Binding a surface built from both helices and loops poses a mixed chemical problem: nonpolar side chains need to be shielded from water, while the charges and backbone groups among them need polar partners or continued access to solvent. An 81-residue minibinder was designed against such a site on the tRNA-specific adenosine deaminase of Pseudomonadota. All structures and changes in binding were computed rather than measured.

Target sequence: MSTEQTDQQWMRQALDLAQHAADLGEVPVGALVVLDGQIIGRGWNRPITGHDPCAHAEVIALREAALAVQNYRLVNADLYVTLEPCMMCAGAIVHARIRRVIYGALEPKAGALSVSFKRSRWRISITSPT

Starting binder: SAEAAEEAKEQRYRAELLSIAERFLPSGQMSRRQVLNFAWLMASVLMESEASAERAFRRFLRRFRARFGEGNDEDDEGAAQ

Modelled complex:
């Protein structure tokens, strides 16, 4: 479990990567893989400039992290990403055994259909196997 | 001052987000929901308090709606990436 302050610092670095993608004409998505308080993988969105339909920030960060630890299973690692992962990236995240995904999303509105729990400034999804 | 620094951050935030929206929304590379989610994330990370983040996002949202219409901010499933 990460503190708000620590998650904010990682997310800021993911936002810097997203800005890099935007500067290159890509959708602004940045991603970090963090294990034991260290960044082990980074990625930014580049399917256009890389001519690669799979070159999403999350996939690139997961690949870098897997090489760094020499294992495709990134057990206990957290993924920080600036936009909600698409279906392809969600599959890669589960396959990599990522513990938590922290991503940007508007807070759910309080309403008749939901009990309002105030989430933090972003959403946290636990991807543990069912 | 801390207030002047926070206001300067808000002005840069708004300019950056409007630029991103103008670039990626008409082309269909981002949906309205993706732009708004990204804008909220940026405000949440950049601003010192939840109150200032909410103010920055609300002021951006006003400008965004004036420029791109009222649209359904929650249901846009446009192509991303």
């Amino acid at each position: 479990m990460s503190t708000e302050q620590t998650d904010q610092q990682w997310m800021r670095q993911a936002l810097d990567l997203a800005q890099h993608a935007a500067d290159l004409g890509e959708v602004p998505v940045g991603a970090l893989v963090v294990l034991d308080g260290q960044i082990i993988g980074r990625g930014w969105n580049r399917p256009i400039t890389g001519h690669d339909p799979c070159a999403h920030a999350e996939v690139i960060a997961l690949r870098e992290a897997a090489l760094a630890v020499q294992n495709y299973r990134l057990v206990n690692a957290d993924l920080y990403v600036t936009l909600e992962p698409c279906m392809m990236c969600a599959g890669a995240i589960v396959h990599a055994r990522i513990r938590r995904v922290i991503y940007g999303a508007l807070e759910p509105k309080a309403g008749a259909l939901s009990v309002s729990f105030k989430r933090s400034r972003w959403r946290i999804s636990i991807t543990s196997p069912t | 001052s801390a207030e002047a620094a926070e206001e300067a951050k808000e002005q840069r935030y708004r300019a950056e987000l409007l630029s991103i929206a103008e670039r990626f929304l008409p082309s269909g590379q981002m949906s309205r929901r993706q732009v708004l989610n990204f804008a909220w994330l940026m405000a949440s990370v950049l601003m010192e308090s939840e109150a200032s983040a909410e103010r920055a996002f609300r002021r951006f949202l006003r400008r965004f709606r004036a420029r791109f219409g009222e649209g359904n901010d929650e249901d846009d499933e446009g192509a991303a990436q």

In the starting model, the binder's second helix lay across target M11, L15, T82 and L106, while binder F24 and M30 met the target loop around V27 and P28. Each mutant was made from, and compared with, the best design so far, here called the template.

## Position 46

Swapping L to D at position 46 made predicted binding stronger. The leucine, in the second helix, had only grazed target R12, whereas the aspartate formed a salt bridge with it. Pairing the charge probably explained the gain, which came despite binder Q81 losing contact with target V29. This mutant became the template.

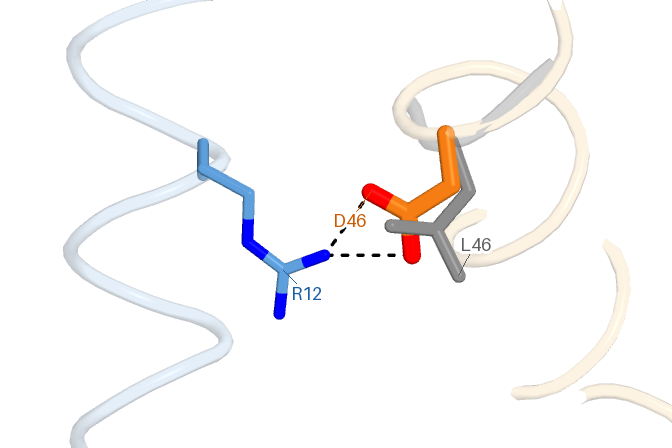
L to D at position 46 beside target R12, with the old side chain gray, the new one orange and target residues blue. Throughout, dashed lines are the polar contacts of just the one model drawn; some don't hold up in repeat predictions, and the text doesn't count them.

## Positions 44, 54 and 61

The next mutant combined S to H at position 44, E to Y at 54 and L to E at 61, which hurt predicted binding. H44 stayed against target R121 and added a backbone hydrogen bond to target Q8. In the third helix, Y54 gave up the glutamate's contact with target F117, and E61 lost a faint one with target L113. The D46 salt bridge also disappeared, a plausible cost that could not be traced to any one swap.

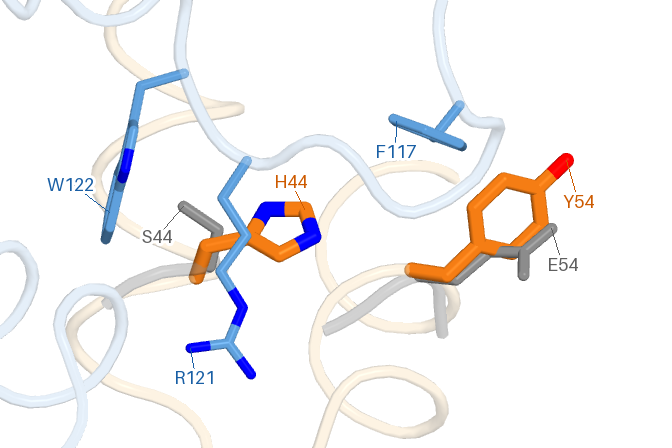
S to H at position 44 and E to Y at 54, with target F117, R121 and W122.

## Positions 40, 44 and 58

With W to R at position 40, S to L at 44 and R to N at 58, the binder was predicted to hold the target less firmly. The tryptophan had covered target L106 and F117; arginine reached only L106, and binder F57 lost that leucine. L44 still met target R121, and neither residue at 58 engaged the target. Thinner cover over this nonpolar patch was a likely cause.

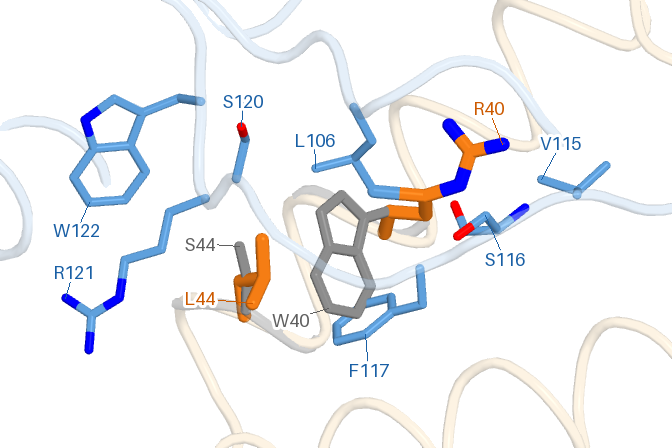
W to R at position 40 and S to L at 44, with target L106, F117 and R121.

## Positions 23, 30 and 54

Swapping R to W at position 23, M to Y at 30 and E to F at 54 made predicted binding far weaker. In the template, R23 had hydrogen-bonded to the backbone of target A22, M30 had rested on target V27 and P28, and E54 on target F117. The mutant could not be placed reliably on the target, so its contacts offered no explanation.

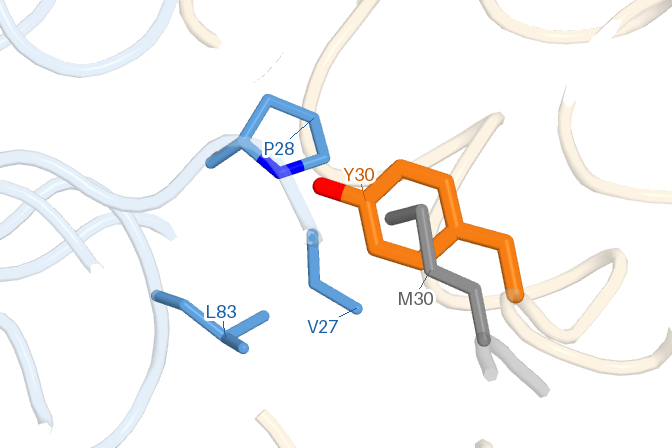
M to Y at position 30, with target V27, P28 and L83.

## Positions 23, 24 and 29

Together, R to M at position 23, F to M at 24 and Q to I at 29 hurt predicted binding severely. M23 touched target G25 but could not reproduce the arginine's hydrogen bond to target A22. M24 kept target G25 through V27 but lost the ring's contacts with A22 and P28. New contacts, including I29 against target V27, apparently could not replace a polar anchor and a broad aromatic face.

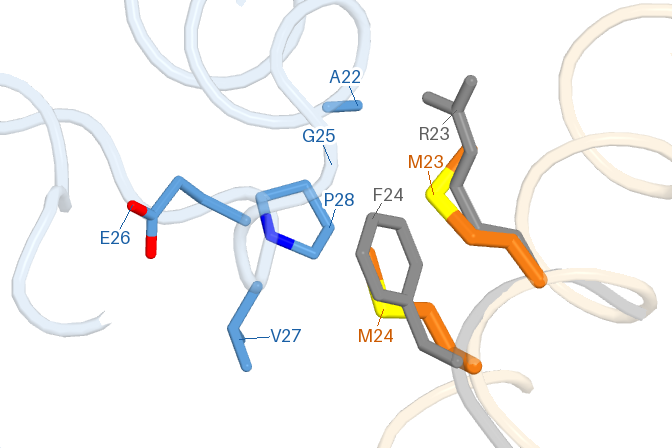
F to M at position 24 and R to M at 23, with target A22 and G25 through P28.

## Positions 38, 41 and 50

With F to H at position 38, L to I at 41 and E to F at 50, the modelled binder held the target far less firmly. F38 had spanned target L15, A18, P28 and T82; histidine retained only P28. I41 exchanged target M11 for W122. Although F50 newly reached target F117 and R121, and hydrogen bonds formed elsewhere, a polar ring and a β-branched side chain may have fitted the nonpolar center poorly.

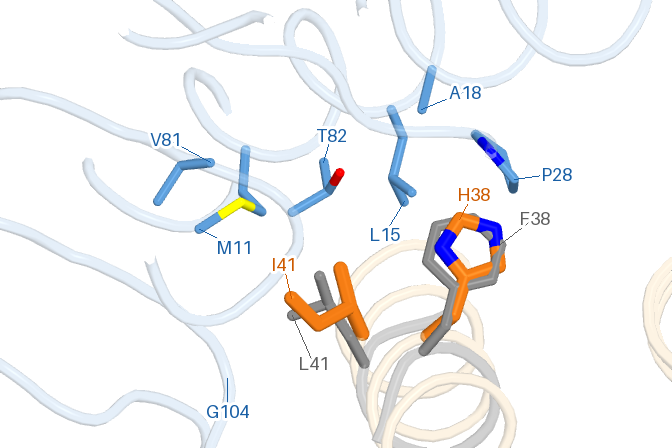
L to I at position 41 and F to H at 38, with target M11, L15, P28 and T82.

## Positions 13, 38 and 44

Swapping Y to N at position 13, F to L at 38 and S to L at 44 made predicted binding stronger. Position 13 stayed clear of the target. L38 only brushed target L15, P28, T82 and L83, so the phenylalanine's close packing seemed dispensable, at least with a nonpolar replacement. L44 added a backbone hydrogen bond to its contact with target R121, though the same swap had appeared in an earlier, poorer mutant. The contacts did not clearly explain the gain, and all three swaps entered the template.

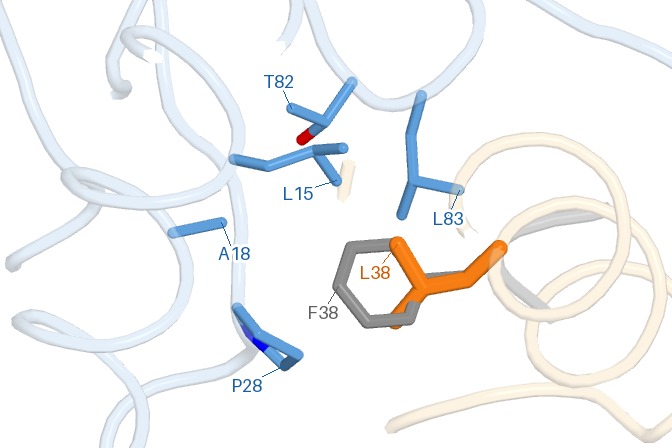
F to L at position 38, with target L15, A18, P28, T82 and L83.

## Position 29

A swap of Q to R at position 29 left predicted binding essentially unchanged. The glutamine, in a binder loop, had lightly touched target V27 and I48; arginine lay against V27 and hydrogen-bonded to the backbone of target G25. Binder Q34 gained target L83, while Q81 lost a hydrogen bond to target H56. These changes may have cancelled, and the template was retained.

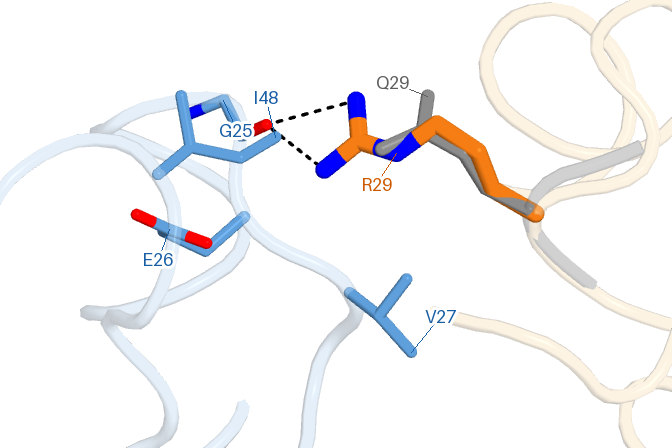
Q to R at position 29, with target G25, V27 and I48.

## Position 81

With Q to Y at position 81, the binder was expected to hold the target about as firmly. The terminal glutamine had hydrogen-bonded to target H56, E84 and C86, whereas tyrosine nestled against target V27, V29, N45 and H56. Such different contacts with so similar an outcome suggested an undemanding chain end. The swap was not kept.

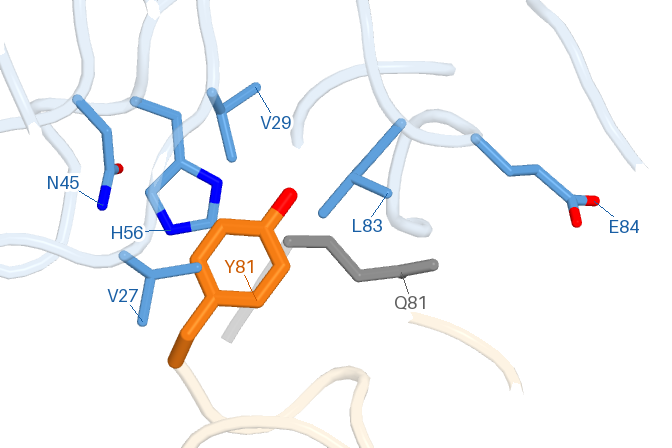
Q to Y at position 81, with the old binder laid onto the new pose beside target V27, V29, N45 and H56.

## Positions 16, 44 and 48

Swapping E to Y at position 16, L to S at 44 and E to K at 48 made predicted binding stronger. In the first helix, E16 had only skimmed target Q19; the tyrosine ring lay against both Q19 and A22. The restored S44 kept the leucine's interactions with target R121, which K48 now grazed. Binder Q34 and L41 also gained target L83 and G104, respectively. Broader packing plausibly helped, although no swap was isolated. This mutant became the template.

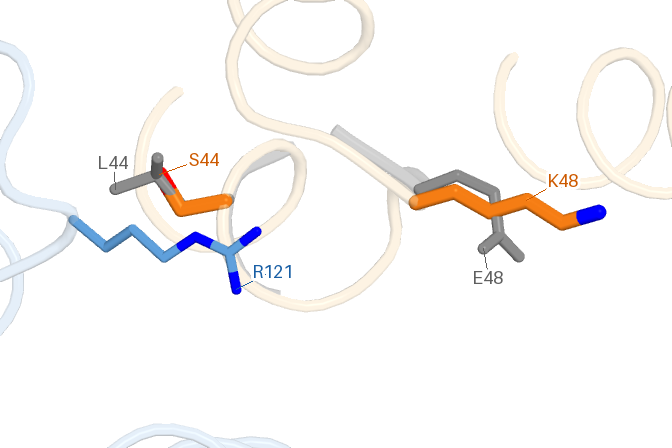
L to S at position 44 and E to K at 48, with target R121.

## Positions 20, 29 and 50

The combination of I to V at position 20, Q to N at 29 and E to D at 50 hurt predicted binding greatly. Each swap removed a single carbon. V20 drew back from target P28, N29 lost a faint contact with target I48, and D50 only approached target R119 and R121, where glutamate had rested against R119. Chemically conservative swaps thus appeared costly when together they shortened the binder's reach.

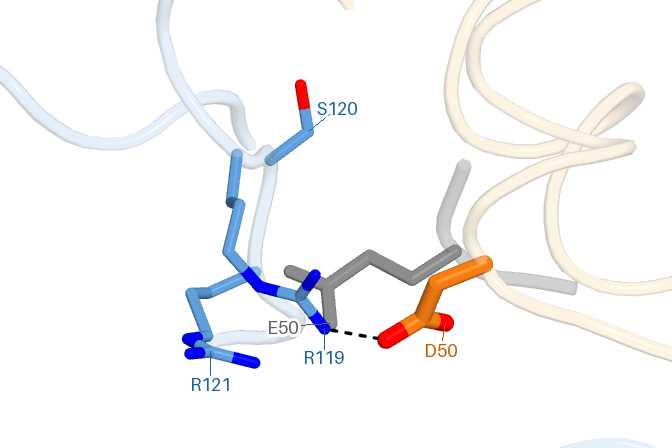
E to D at position 50, with target R119, S120 and R121.

## Positions 41, 42 and 65

With L to K at position 41, M to V at 42 and R to I at 65, the computed binder held the target much less firmly. K41 kept target M11 and T82, hydrogen-bonding to the latter's backbone, but lost L15 and G104. V42 still touched target L15, and position 65 remained out of contact. The likeliest cost was placing a charge in a largely nonpolar pocket, where a hydrogen bond seldom repays the loss of hydration.

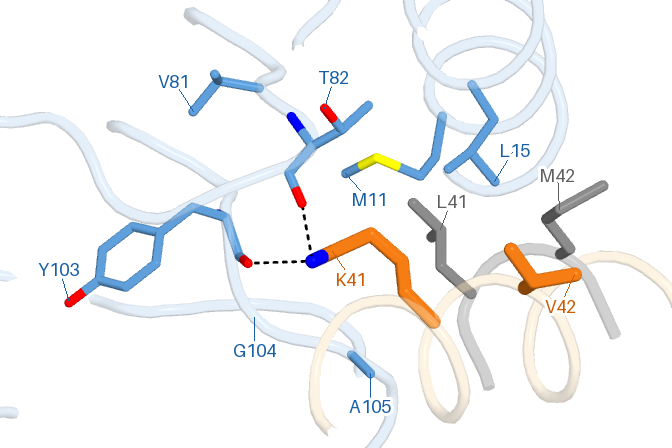
L to K at position 41 and M to V at 42, with target M11, L15, T82 and G104.

## Position 73

Swapping D to Y at position 73 made no appreciable difference to predicted binding. This residue, in the binder's tail, exchanged a glancing contact with target V115 for packing against target L106. Binder W40 and F57 already covered that leucine, perhaps leaving little to gain. The template stood.

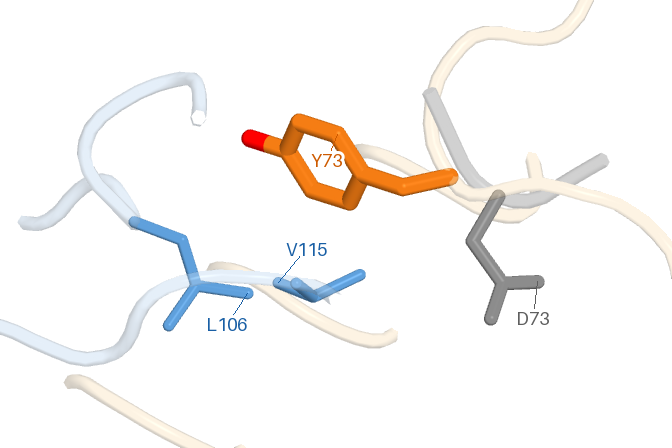
D to Y at position 73, with target L106 and V115.

## Position 45

On its own, V to W at position 45 hurt predicted binding severely. The valine had fitted among target M11, R12, L15 and W122, with a backbone hydrogen bond to target Q8. Tryptophan lay along target Q8, Q9, R12 and L15, losing M11, W122 and the hydrogen bond. The indole was probably too large for the recess that valine filled.

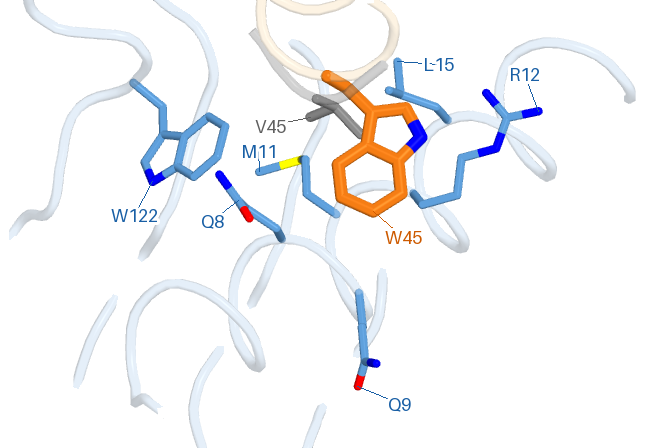
V to W at position 45, with target Q8, Q9, M11, R12, L15 and W122.

## Positions 44, 61 and 77

With S to W at position 44, L to I at 61 and E to H at 77, the binder was predicted to hold the target about as firmly. W44 left target R121 for E4, D7 and Q8, hydrogen-bonding to E4 and Q8. Perhaps offsetting this, binder L41 lost target G104 and V45 lost its hydrogen bond to Q8. Positions 61 and 77 made no lasting contact before or after. None of the swaps was kept.

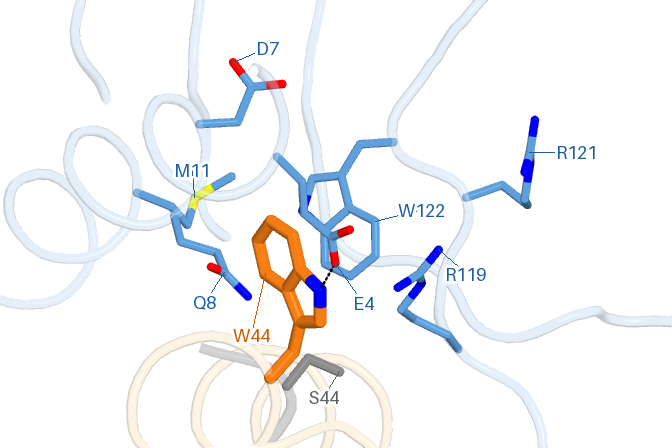
S to W at position 44, with target E4, D7, Q8 and R121.

## Positions 16, 40 and 74

Swapping Y to E at position 16, W to F at 40 and E to R at 74 made predicted binding weaker. E16 kept target Q19 but lost A22. F40 kept target L106 but exchanged F117 for R121, and R74 lost the glutamate's light contacts with target P108 and K109. Binder K9 also came near the like-charged target R12. The result fitted a preference for large rings at 16 and 40, without separating their effects.

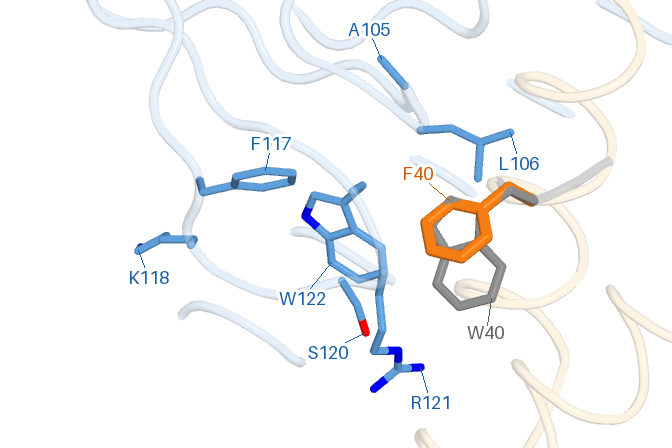
W to F at position 40, with target L106, F117 and R121.

## The final design and the site's preferences

The best design was the mutant made at positions 16, 44 and 48. It differed from the start by Y to N at position 13, E to Y at 16, F to L at 38, L to D at 46 and E to K at 48. Its predicted binding was far stronger, and its interface was modelled with confidence.

Final binder: SAEAAEEAKEQRNRAYLLSIAERFLPSGQMSRRQVLNLAWLMASVDMKSEASAERAFRRFLRRFRARFGEGNDEDDEGAAQ

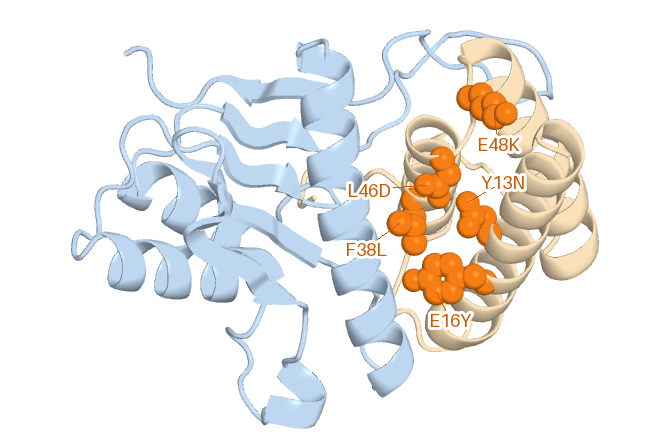
The final complex, with the target pale blue, the binder pale orange and the side chains that differ from the start as orange spheres.

The predictions favored a closely fitted nonpolar center on the binder's second helix: leucine at 41 against target M11, L15 and T82, a compact valine at 45 beside target W122, and tryptophan at 40, joined by F57, over target L106 and F117. Around it, they favored aspartate at 46 to pair with target R12, tyrosine at 16 over target Q19 and A22, arginine at 23 for the A22 backbone, and I20, F24 and M30 around target P28. Glutamate at 50 reached target R119, while positions 29, 44, 73 and 81 tolerated some variation.

The models argued against bulk at binder position 45, charge or polarity at 38, 40 and 41, and shorter side chains at 20 and 50. Only the preferences for D46 and V45 rested on single swaps; the others were inferred from combined swaps and modelled contacts.